The target is GTP cyclohydrolase from Streptococcus.

Target sequence: MAFQKTKGRYASFGIATSLPPELIDTFWEIIDHYLKGVFPLNSILTFKIIKNNNYLSYEYFDRKAGTRIVFDYKARFDPFYPETVYIVDNSGIETILLPHELN

Starting nanobody, numbered sequentially along its chain: QVQLVESGGGSVQPGESLRLSCQASGRSISNFVMAWYRQAPGKQRELVARITRLGLTLYGDSAWGRFTISRDNTRNTVYLQMTSLNVEDTAVYYCNGVPYDPYDPDSSDDYWGRGTQVTVSS

Structure prediction before any mutation:
Amino acid sequence: MAFQKTKGRYASFGIATSLPPELIDTFWEIIDHYLKGVFPLNSILTFKIIKNNNYLSYEYFDRKAGTRIVFDYKARFDPFYPETVYIVDNSGIETILLPHELN
Amino acid sequence: QVQLVESGGGSVQPGESLRLSCQASGRSISNFVMAWYRQAPGKQRELVARITRLGLTLYGDSAWGRFTISRDNTRNTVYLQMTSLNVEDTAVYYCNGVPYDPYDPDSSDDYWGRGTQVTVSS
Repeated sequence: MAFQKTKGRYASFGIATSLPPELIDTFWEIIDHYLKGVFPLNSILTFKIIKNNNYLSYEYFDRKAGTRIVFDYKARFDPFYPETVYIVDNSGIETILLPHELN
Repeated sequence: QVQLVESGGGSVQPGESLRLSCQASGRSISNFVMAWYRQAPGKQRELVARITRLGLTLYGDSAWGRFTISRDNTRNTVYLQMTSLNVEDTAVYYCNGVPYDPYDPDSSDDYWGRGTQVTVSS
């Protein structure tokens, strides 16, 4: 399974200029403390940043497994944040990407 | 080295509330993932609640909707507010802490408190 041993963690230029560092780090906290070891993880993870009143939530989705988990986070929602975010594991090099950056 | 000391346990009747505290000493917990676990006699230890260093929370099924975990890094303390207690909540409650760096996430050794007894009975 993917995300088993981390060699390095990175955010694309698009992510780094679209999200504050705190929100970027929260993706890693979700993977490490709530997903890894609990669910089998694919090499590409799909997240959404969704509005929750004045705050935001992270939504993890695995279509094949039928898994959908919402993580509430007390940070103000900003409609300029990317809605969909991918996180890719390539042999221990884990990268947060915008959808158009997969190619 | 970190020491975790729980307090606030005791005996209550069903429907009542308790607030548990976990005081950390030796190091700041600002970079720790903190959790409460519980263990009833003859059962395996189970997660009650977890809070990351940035405040993201997760609750176990038995706690969801009734318990709230929070942290105060300036007091080096973690709390568990328990409401609507029932007899199935009777257990020893343990504070747990793990240092965490998202850019070096390999596991560190856990730190555990000695536990505080919560008893819910009529």

Every structure and every effect on binding described here is computed, not measured.

The first variant puts histidine in place of Arg50 in the nanobody's CDR2, and predicted affinity is higher. The arginine hydrogen-bonds to the backbone of target His33 and lies against target Tyr34. Histidine gives up that bond but packs against both residues, which suggests that a compact, polar ring suits this aromatic patch better than a long, charged chain. This variant becomes the template, the design on which further mutations are made.

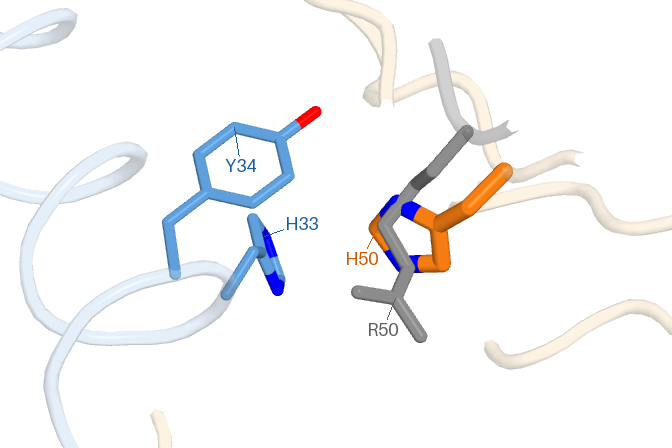
Histidine (orange) in place of Arg50 (gray), beside target His33 and Tyr34 (blue). Each close-up shows one of several predicted models, with close polar atoms joined by dashes; the text follows the consensus of the predictions, so the two can differ.

With methionine in place of Pro102 in CDR3, the nanobody is predicted to bind worse. Methionine keeps the backbone hydrogen bond to target Arg9 and the contact with Trp28, and also reaches Asp25. Its neighbors, however, lose ground: binder Tyr103 no longer bonds to target Asp25 or packs on Trp28, and binder Pro105 leaves Arg9. Proline's rigid ring may help hold this loop in shape, and the template keeps it.

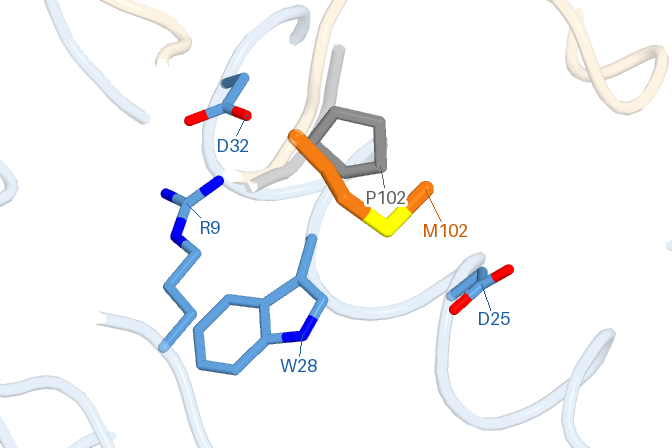
Methionine in place of Pro102, with target Arg9, Asp25, Trp28 and Asp32.

Leucine in place of His50 comes out far behind in the prediction. Where histidine rests against target His33 and Tyr34, the leucine variant yields no reliable model of the complex, so its contacts cannot be read. A branched hydrocarbon seems a poor substitute for a flat ring that can form hydrogen bonds. His50 stays.

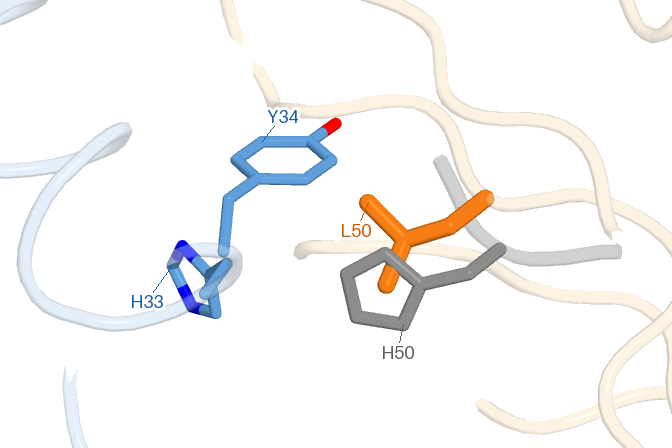
Leucine in place of His50, near target His33 and Tyr34.

Alanine in place of Val33, in CDR1, increases predicted affinity. Valine packs against the target's His33, whereas alanine only grazes it. Less contact does not by itself explain a gain, though the smaller side chain may leave the target's ring more room to settle. Ala33 joins His50 in the template.

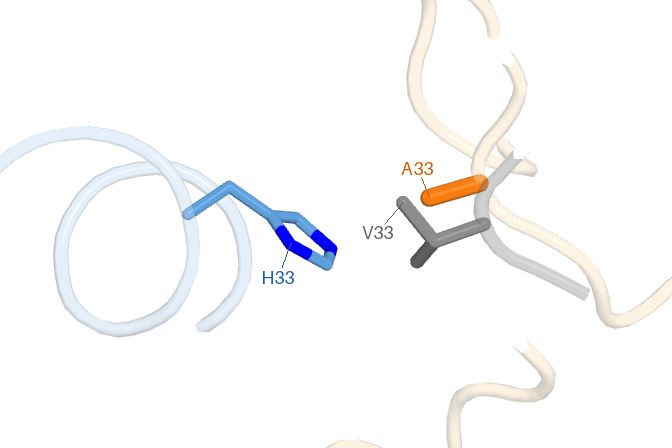
Alanine in place of the binder's Val33, next to the target's His33.

Phenylalanine in place of Tyr103 in CDR3 leaves predicted affinity about the same. Tyrosine packs on target Arg9, Asp25 and Trp28 and hydrogen-bonds to Asp25. Phenylalanine, lacking the hydroxyl, retains only Arg9, while binder Leu54 gains a backbone bond to target Glu29. The hydroxyl therefore looks dispensable here, and the loss of the same Tyr103 contacts probably does not account for the Met102 result alone. The template is unchanged.

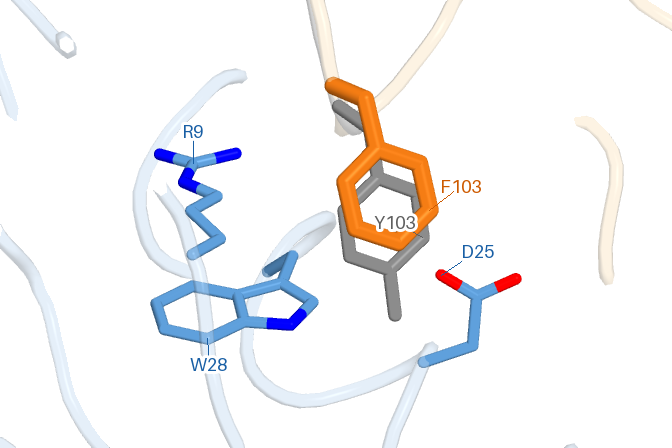
Phenylalanine in place of Tyr103, with target Arg9, Asp25 and Trp28.

When tyrosine goes in place of Leu56 in CDR2, predicted affinity is far lower. Leucine nestles among target Thr26, Ile30, Tyr34, Phe71 and Tyr73, a largely hydrophobic pocket between a helix and a strand. With tyrosine, the nanobody cannot be placed on the target with confidence. The long, rigid ring and its hydroxyl probably do not fit, and Leu56 is retained.

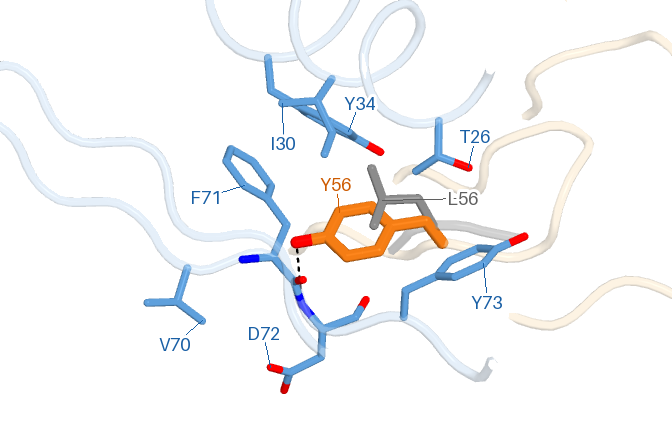
Tyrosine in place of Leu56, among target Thr26, Ile30, Tyr34, Val70, Phe71, Asp72 and Tyr73.

A variant with asparagine in place of Thr52, also in CDR2, is predicted to bind much worse. Threonine hydrogen-bonds to target Glu29 and packs on Glu29, His33 and Tyr34. Asparagine keeps the bond but loses Tyr34. Nearby, binder Arg53 gains packing on Glu29, and binder Leu54 loses its backbone bond to target Tyr73. The longer side chain may push the loop out of position, so that preserving the Glu29 bond is not enough. Threonine remains.

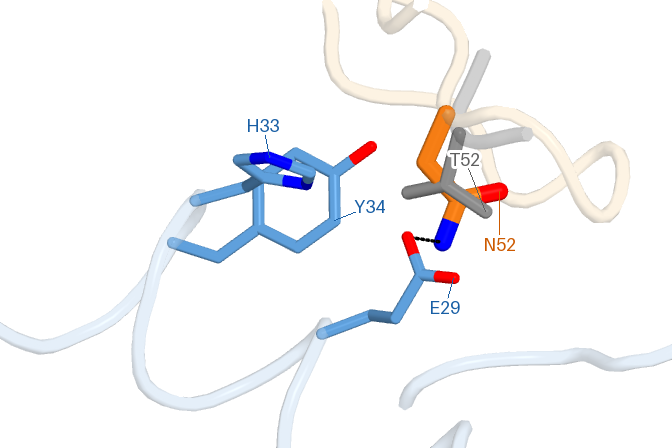
Asparagine in place of Thr52, with target Glu29, His33 and Tyr34.

Tryptophan in place of Tyr100 in CDR3 sharply decreases predicted affinity. Tyrosine lies along target Glu29, Asp32 and His33, hydrogen-bonding to Asp32 and to the backbone of Trp28. Tryptophan keeps most of this, but merely packs against Trp28 instead of bonding to it. Binder Tyr103 also loses its contact with Trp28, although Leu54 gains a backbone bond to target Glu29. The site appears to depend on tyrosine's size and the placement of its hydroxyl, and the mutation is dropped.

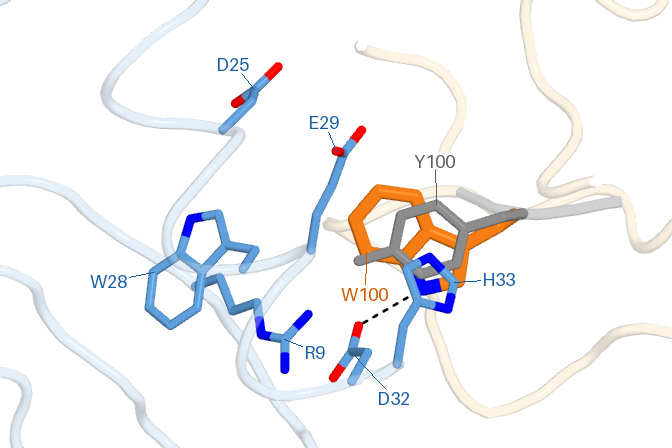
Tryptophan in place of Tyr100, with target Arg9, Asp25, Trp28, Glu29, Asp32 and His33.

With aspartate in place of Thr52, predicted affinity is much lower. Threonine's hydrogen bond to target Glu29 gives way to a negative charge close to that glutamate, and repulsion is a likely cause. The neighbors shift too. Binder His50 loses both its packing on target Tyr34 and the hydrogen bond it makes to that residue in the current template, while binder Leu54 trades target Asp25 for Thr26. Thr52 is kept.

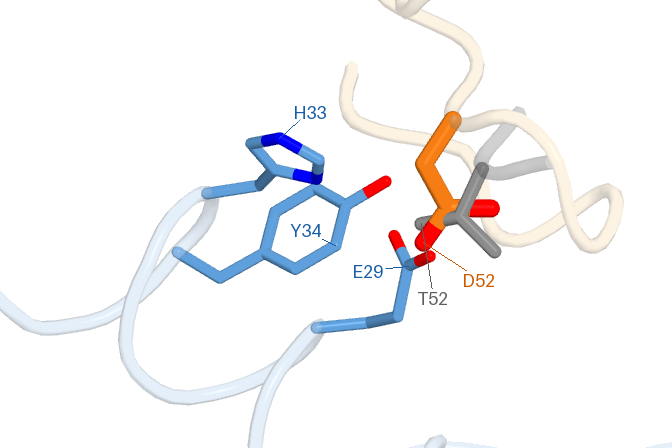
Aspartate in place of Thr52, beside target Glu29, His33 and Tyr34.

Glycine in place of Leu56 falls far behind the template in the prediction, and no dependable bound arrangement emerges. Glycine has no side chain to fill the space leucine occupies among target Thr26, Ile30, Tyr34, Phe71 and Tyr73, and it may also loosen the loop. Together with the tyrosine result, this suggests that the pocket must be filled, and by something of the proper size. Leucine stays.

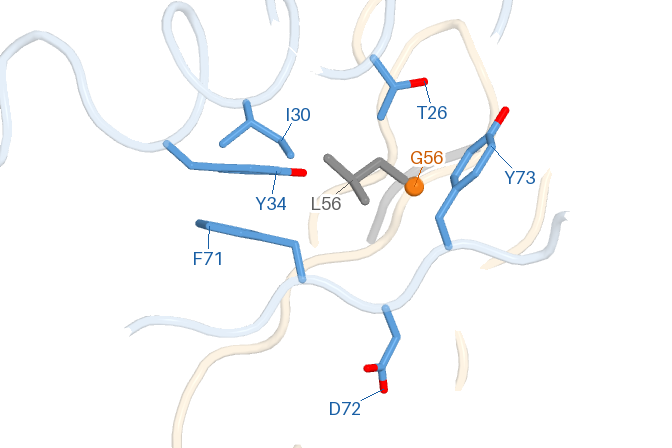
Glycine in place of Leu56, laid onto the earlier design's pose, with target Thr26, Ile30, Tyr34, Phe71, Asp72 and Tyr73.

Given leucine in place of Pro105 in CDR3, the nanobody is predicted to bind better. Proline touches target Thr6, Arg9 and Asp32, and leucine keeps Thr6 and Asp32. Elsewhere, binder Tyr103 gains a hydrogen bond to target Trp28 and binder Leu54 a backbone bond to Glu29, while binder Leu56 stops packing on Tyr34. The benefit may be indirect, with a less constrained backbone letting the loops seat themselves better. Leu105 is carried into the template.

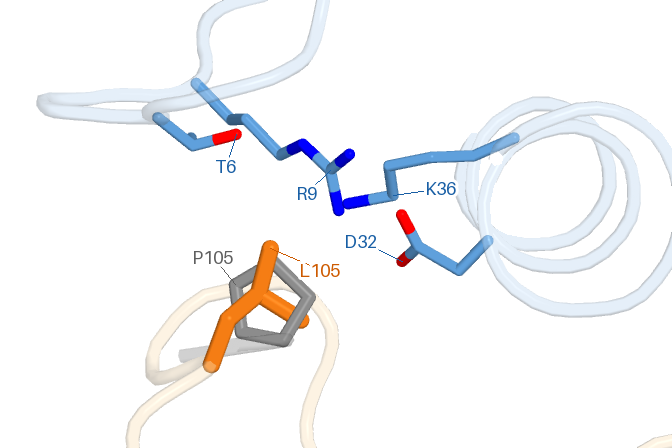
Leucine in place of Pro105, with target Thr6, Arg9, Asp32 and Lys36.

Lysine in place of Tyr103 decreases predicted affinity. In this template, tyrosine packs on target Arg9, Asp25 and Trp28 and hydrogen-bonds to the latter two. Lysine touches only Arg9, bonding to its backbone. Phenylalanine also lost Asp25 and Trp28, in an earlier template, without a clear penalty, so the difference may lie in replacing an aromatic ring with a flexible, positive chain beside an arginine. Tyr103 is retained.

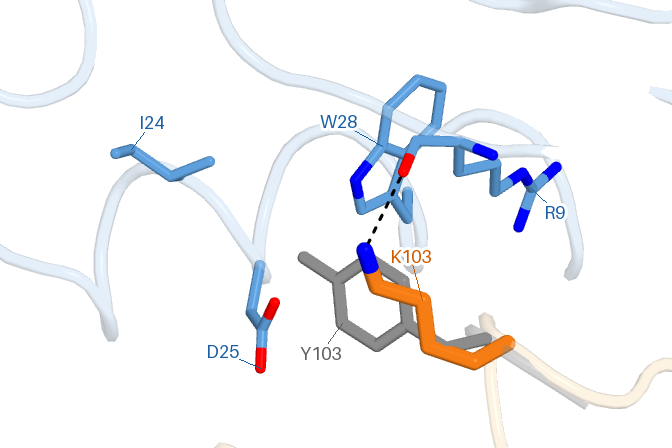
Lysine in place of Tyr103, near target Arg9, Ile24, Asp25 and Trp28.

Predicted affinity is essentially unchanged by arginine in place of Val98 in CDR3. Neither side chain makes a lasting contact with the target, which probably explains why so large a change in size and charge matters so little. The template keeps valine.

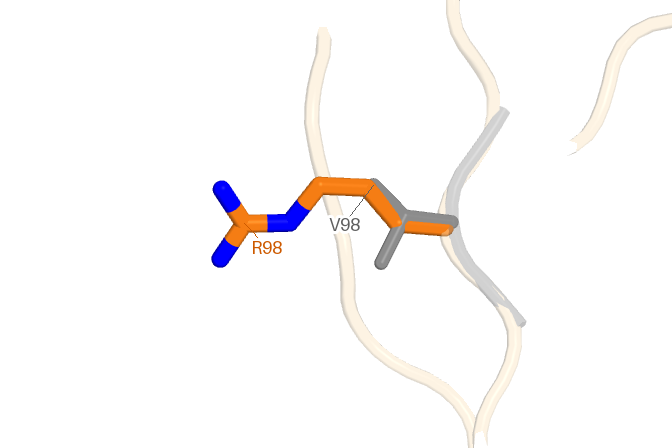
Arginine in place of Val98, with no target residue close enough to be drawn.

Serine in place of Thr52 comes out level with the template in the prediction. It preserves the hydrogen bond to target Glu29 but gives up threonine's packing on Glu29, His33 and Tyr34, while binder Leu56 regains contact with Tyr34. Set beside asparagine and aspartate, this suggests that a small side chain with a hydroxyl is what counts, and that threonine's methyl group is optional. With nothing gained, Thr52 stays.

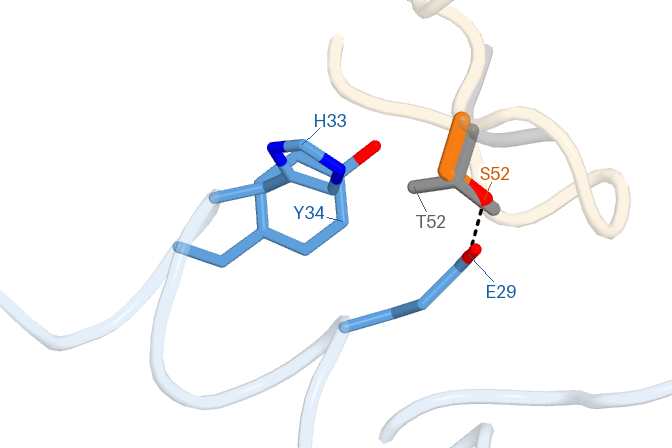
Serine in place of Thr52, with target Glu29, His33 and Tyr34.

For lysine in place of Tyr100, predicted affinity drops steeply, and the model no longer settles on a convincing complex. A positive charge might seem well matched to target Glu29 and Asp32. Yet lysine lacks the flat ring that lies along those residues and His33, and it is unlikely to reproduce tyrosine's bonds to Asp32 and the Trp28 backbone. The mutation is discarded.

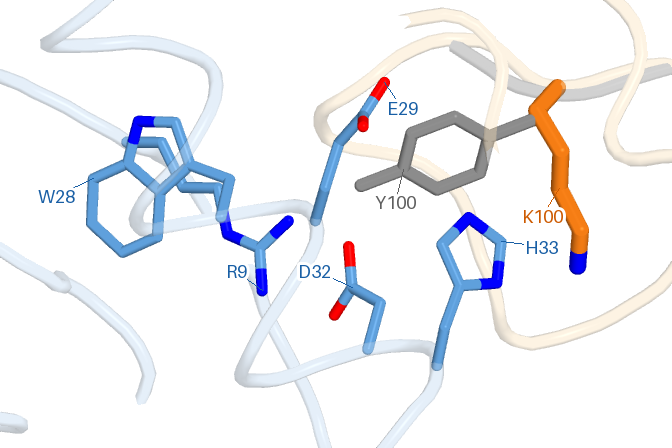
Lysine in place of Tyr100, laid onto the earlier design's pose, with target Arg9, Trp28, Glu29, Asp32 and His33.

The variant with histidine in place of Leu56 is predicted to bind far worse. Leucine here packs on target Thr26, Ile30 and Tyr73, and its backbone bonds to Tyr34. With histidine, the binding geometry becomes uncertain. Although closer to leucine in size than tyrosine or glycine, histidine is flat and polar, so the pocket seems to select for shape and hydrophobicity as well. Leu56 remains.

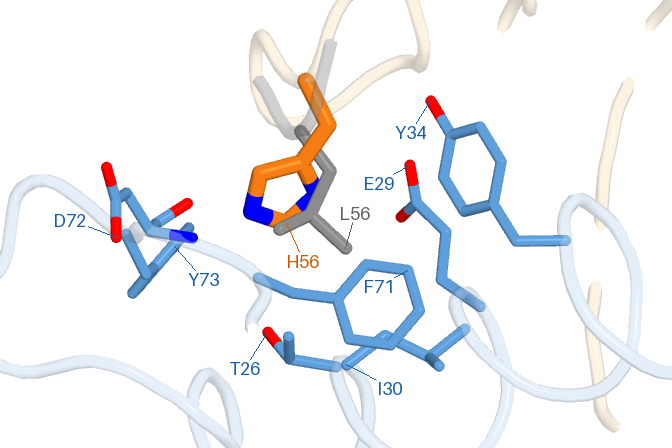
Histidine in place of Leu56, among target Thr26, Glu29, Ile30, Tyr34, Phe71, Asp72 and Tyr73.

Serine in place of Thr57 in CDR2 makes no appreciable difference to predicted affinity. Both residues only brush target Tyr34, so removing a methyl group presumably has little to disturb. The template stands.

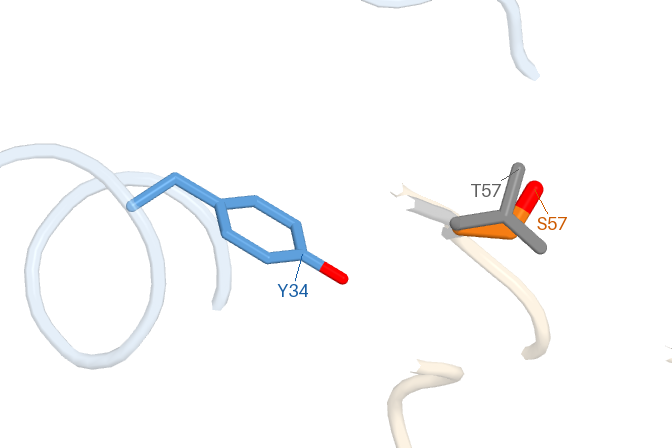
Serine in place of Thr57, near target Tyr34.

With tryptophan in place of His50, predicted affinity is far lower. Histidine packs on target His33 and Tyr34 and hydrogen-bonds to Tyr34, whereas tryptophan retains only His33. The rest of CDR2 adjusts: Arg53 gains contact with target Glu29, and Leu56 and Thr57 with Tyr34, but Leu54 loses its packing on Asp25 and its backbone bond to Glu29. The double ring is probably too bulky for the site, and His50 is kept.

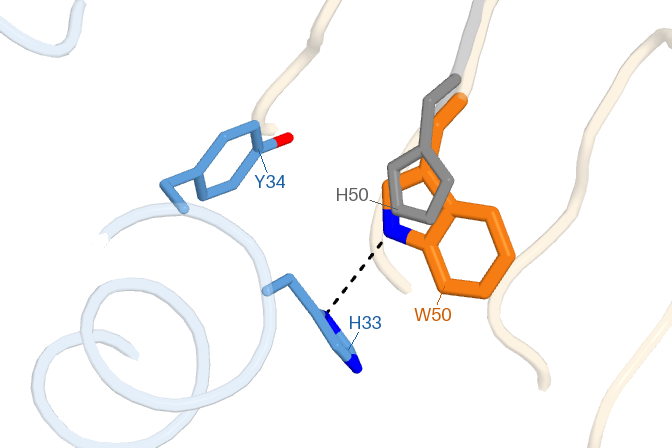
Tryptophan in place of His50, with target His33 and Tyr34.

Glutamate in place of Tyr100 comes out a long way behind in the prediction, with no trustworthy placement on the target. It removes the ring and hydroxyl that engage target Trp28, Glu29, Asp32 and His33, and brings a negative charge to an already acidic surface. Repulsion may contribute, but lysine and tryptophan also fare badly, which points to the loss of tyrosine's particular fit. The template keeps Tyr100.

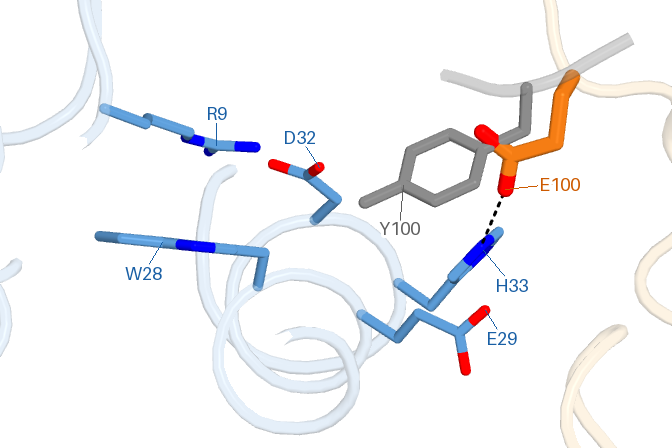
Glutamate in place of Tyr100, with target Arg9, Trp28, Glu29, Asp32 and His33.

The best design overall carries alanine in place of Val33, histidine in place of Arg50 and leucine in place of Pro105. Its interface is modelled with confidence, and it is predicted to bind far better than the starting nanobody.

Final sequence: QVQLVESGGGSVQPGESLRLSCQASGRSISNFAMAWYRQAPGKQRELVAHITRLGLTLYGDSAWGRFTISRDNTRNTVYLQMTSLNVEDTAVYYCNGVPYDPYDLDSSDDYWGRGTQVTVSS

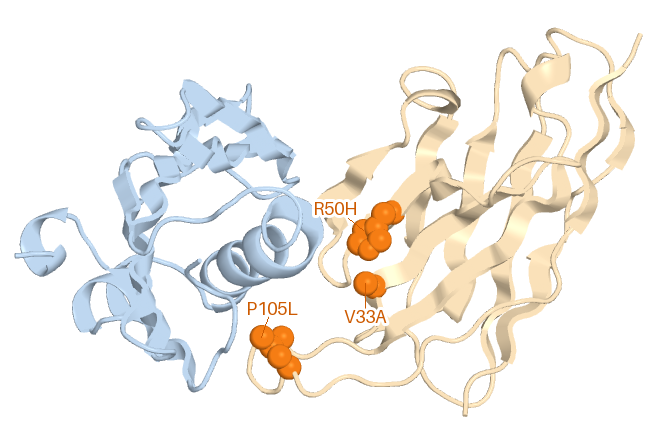
The final complex, with the target pale blue, the nanobody pale orange and the side chains that differ from the start as orange spheres.

The predictions favor a binder that grips the target's helical surface from Asp25 to Tyr34, with CDR2 extending to Tyr73 and CDR3 to Thr6 and Arg9. In CDR2, they favor leucine at 56 for the pocket formed by target Thr26, Ile30 and Tyr73, threonine or serine at 52 to bond with Glu29, and histidine at 50 against His33 and Tyr34. Binder Arg53 forms salt bridges with target Asp25 and Glu29, and Leu54 and Leu58 add packing, though none of these is tested by mutation.

In CDR3, the predictions favor tyrosine at 100 to bridge target Trp28 and Asp32, proline at 102, an aromatic ring at 103 beside Arg9, and leucine over proline at 105. In CDR1, alanine does better than valine at 33, while binder positions 57 and 98 tolerate the changes tried. The predictions argue against emptying the Leu56 pocket or putting a polar ring in it, leucine or tryptophan at 50, a longer or acidic side chain at 52, lysine at 103, and exchanging Tyr100 for a charge or a larger ring.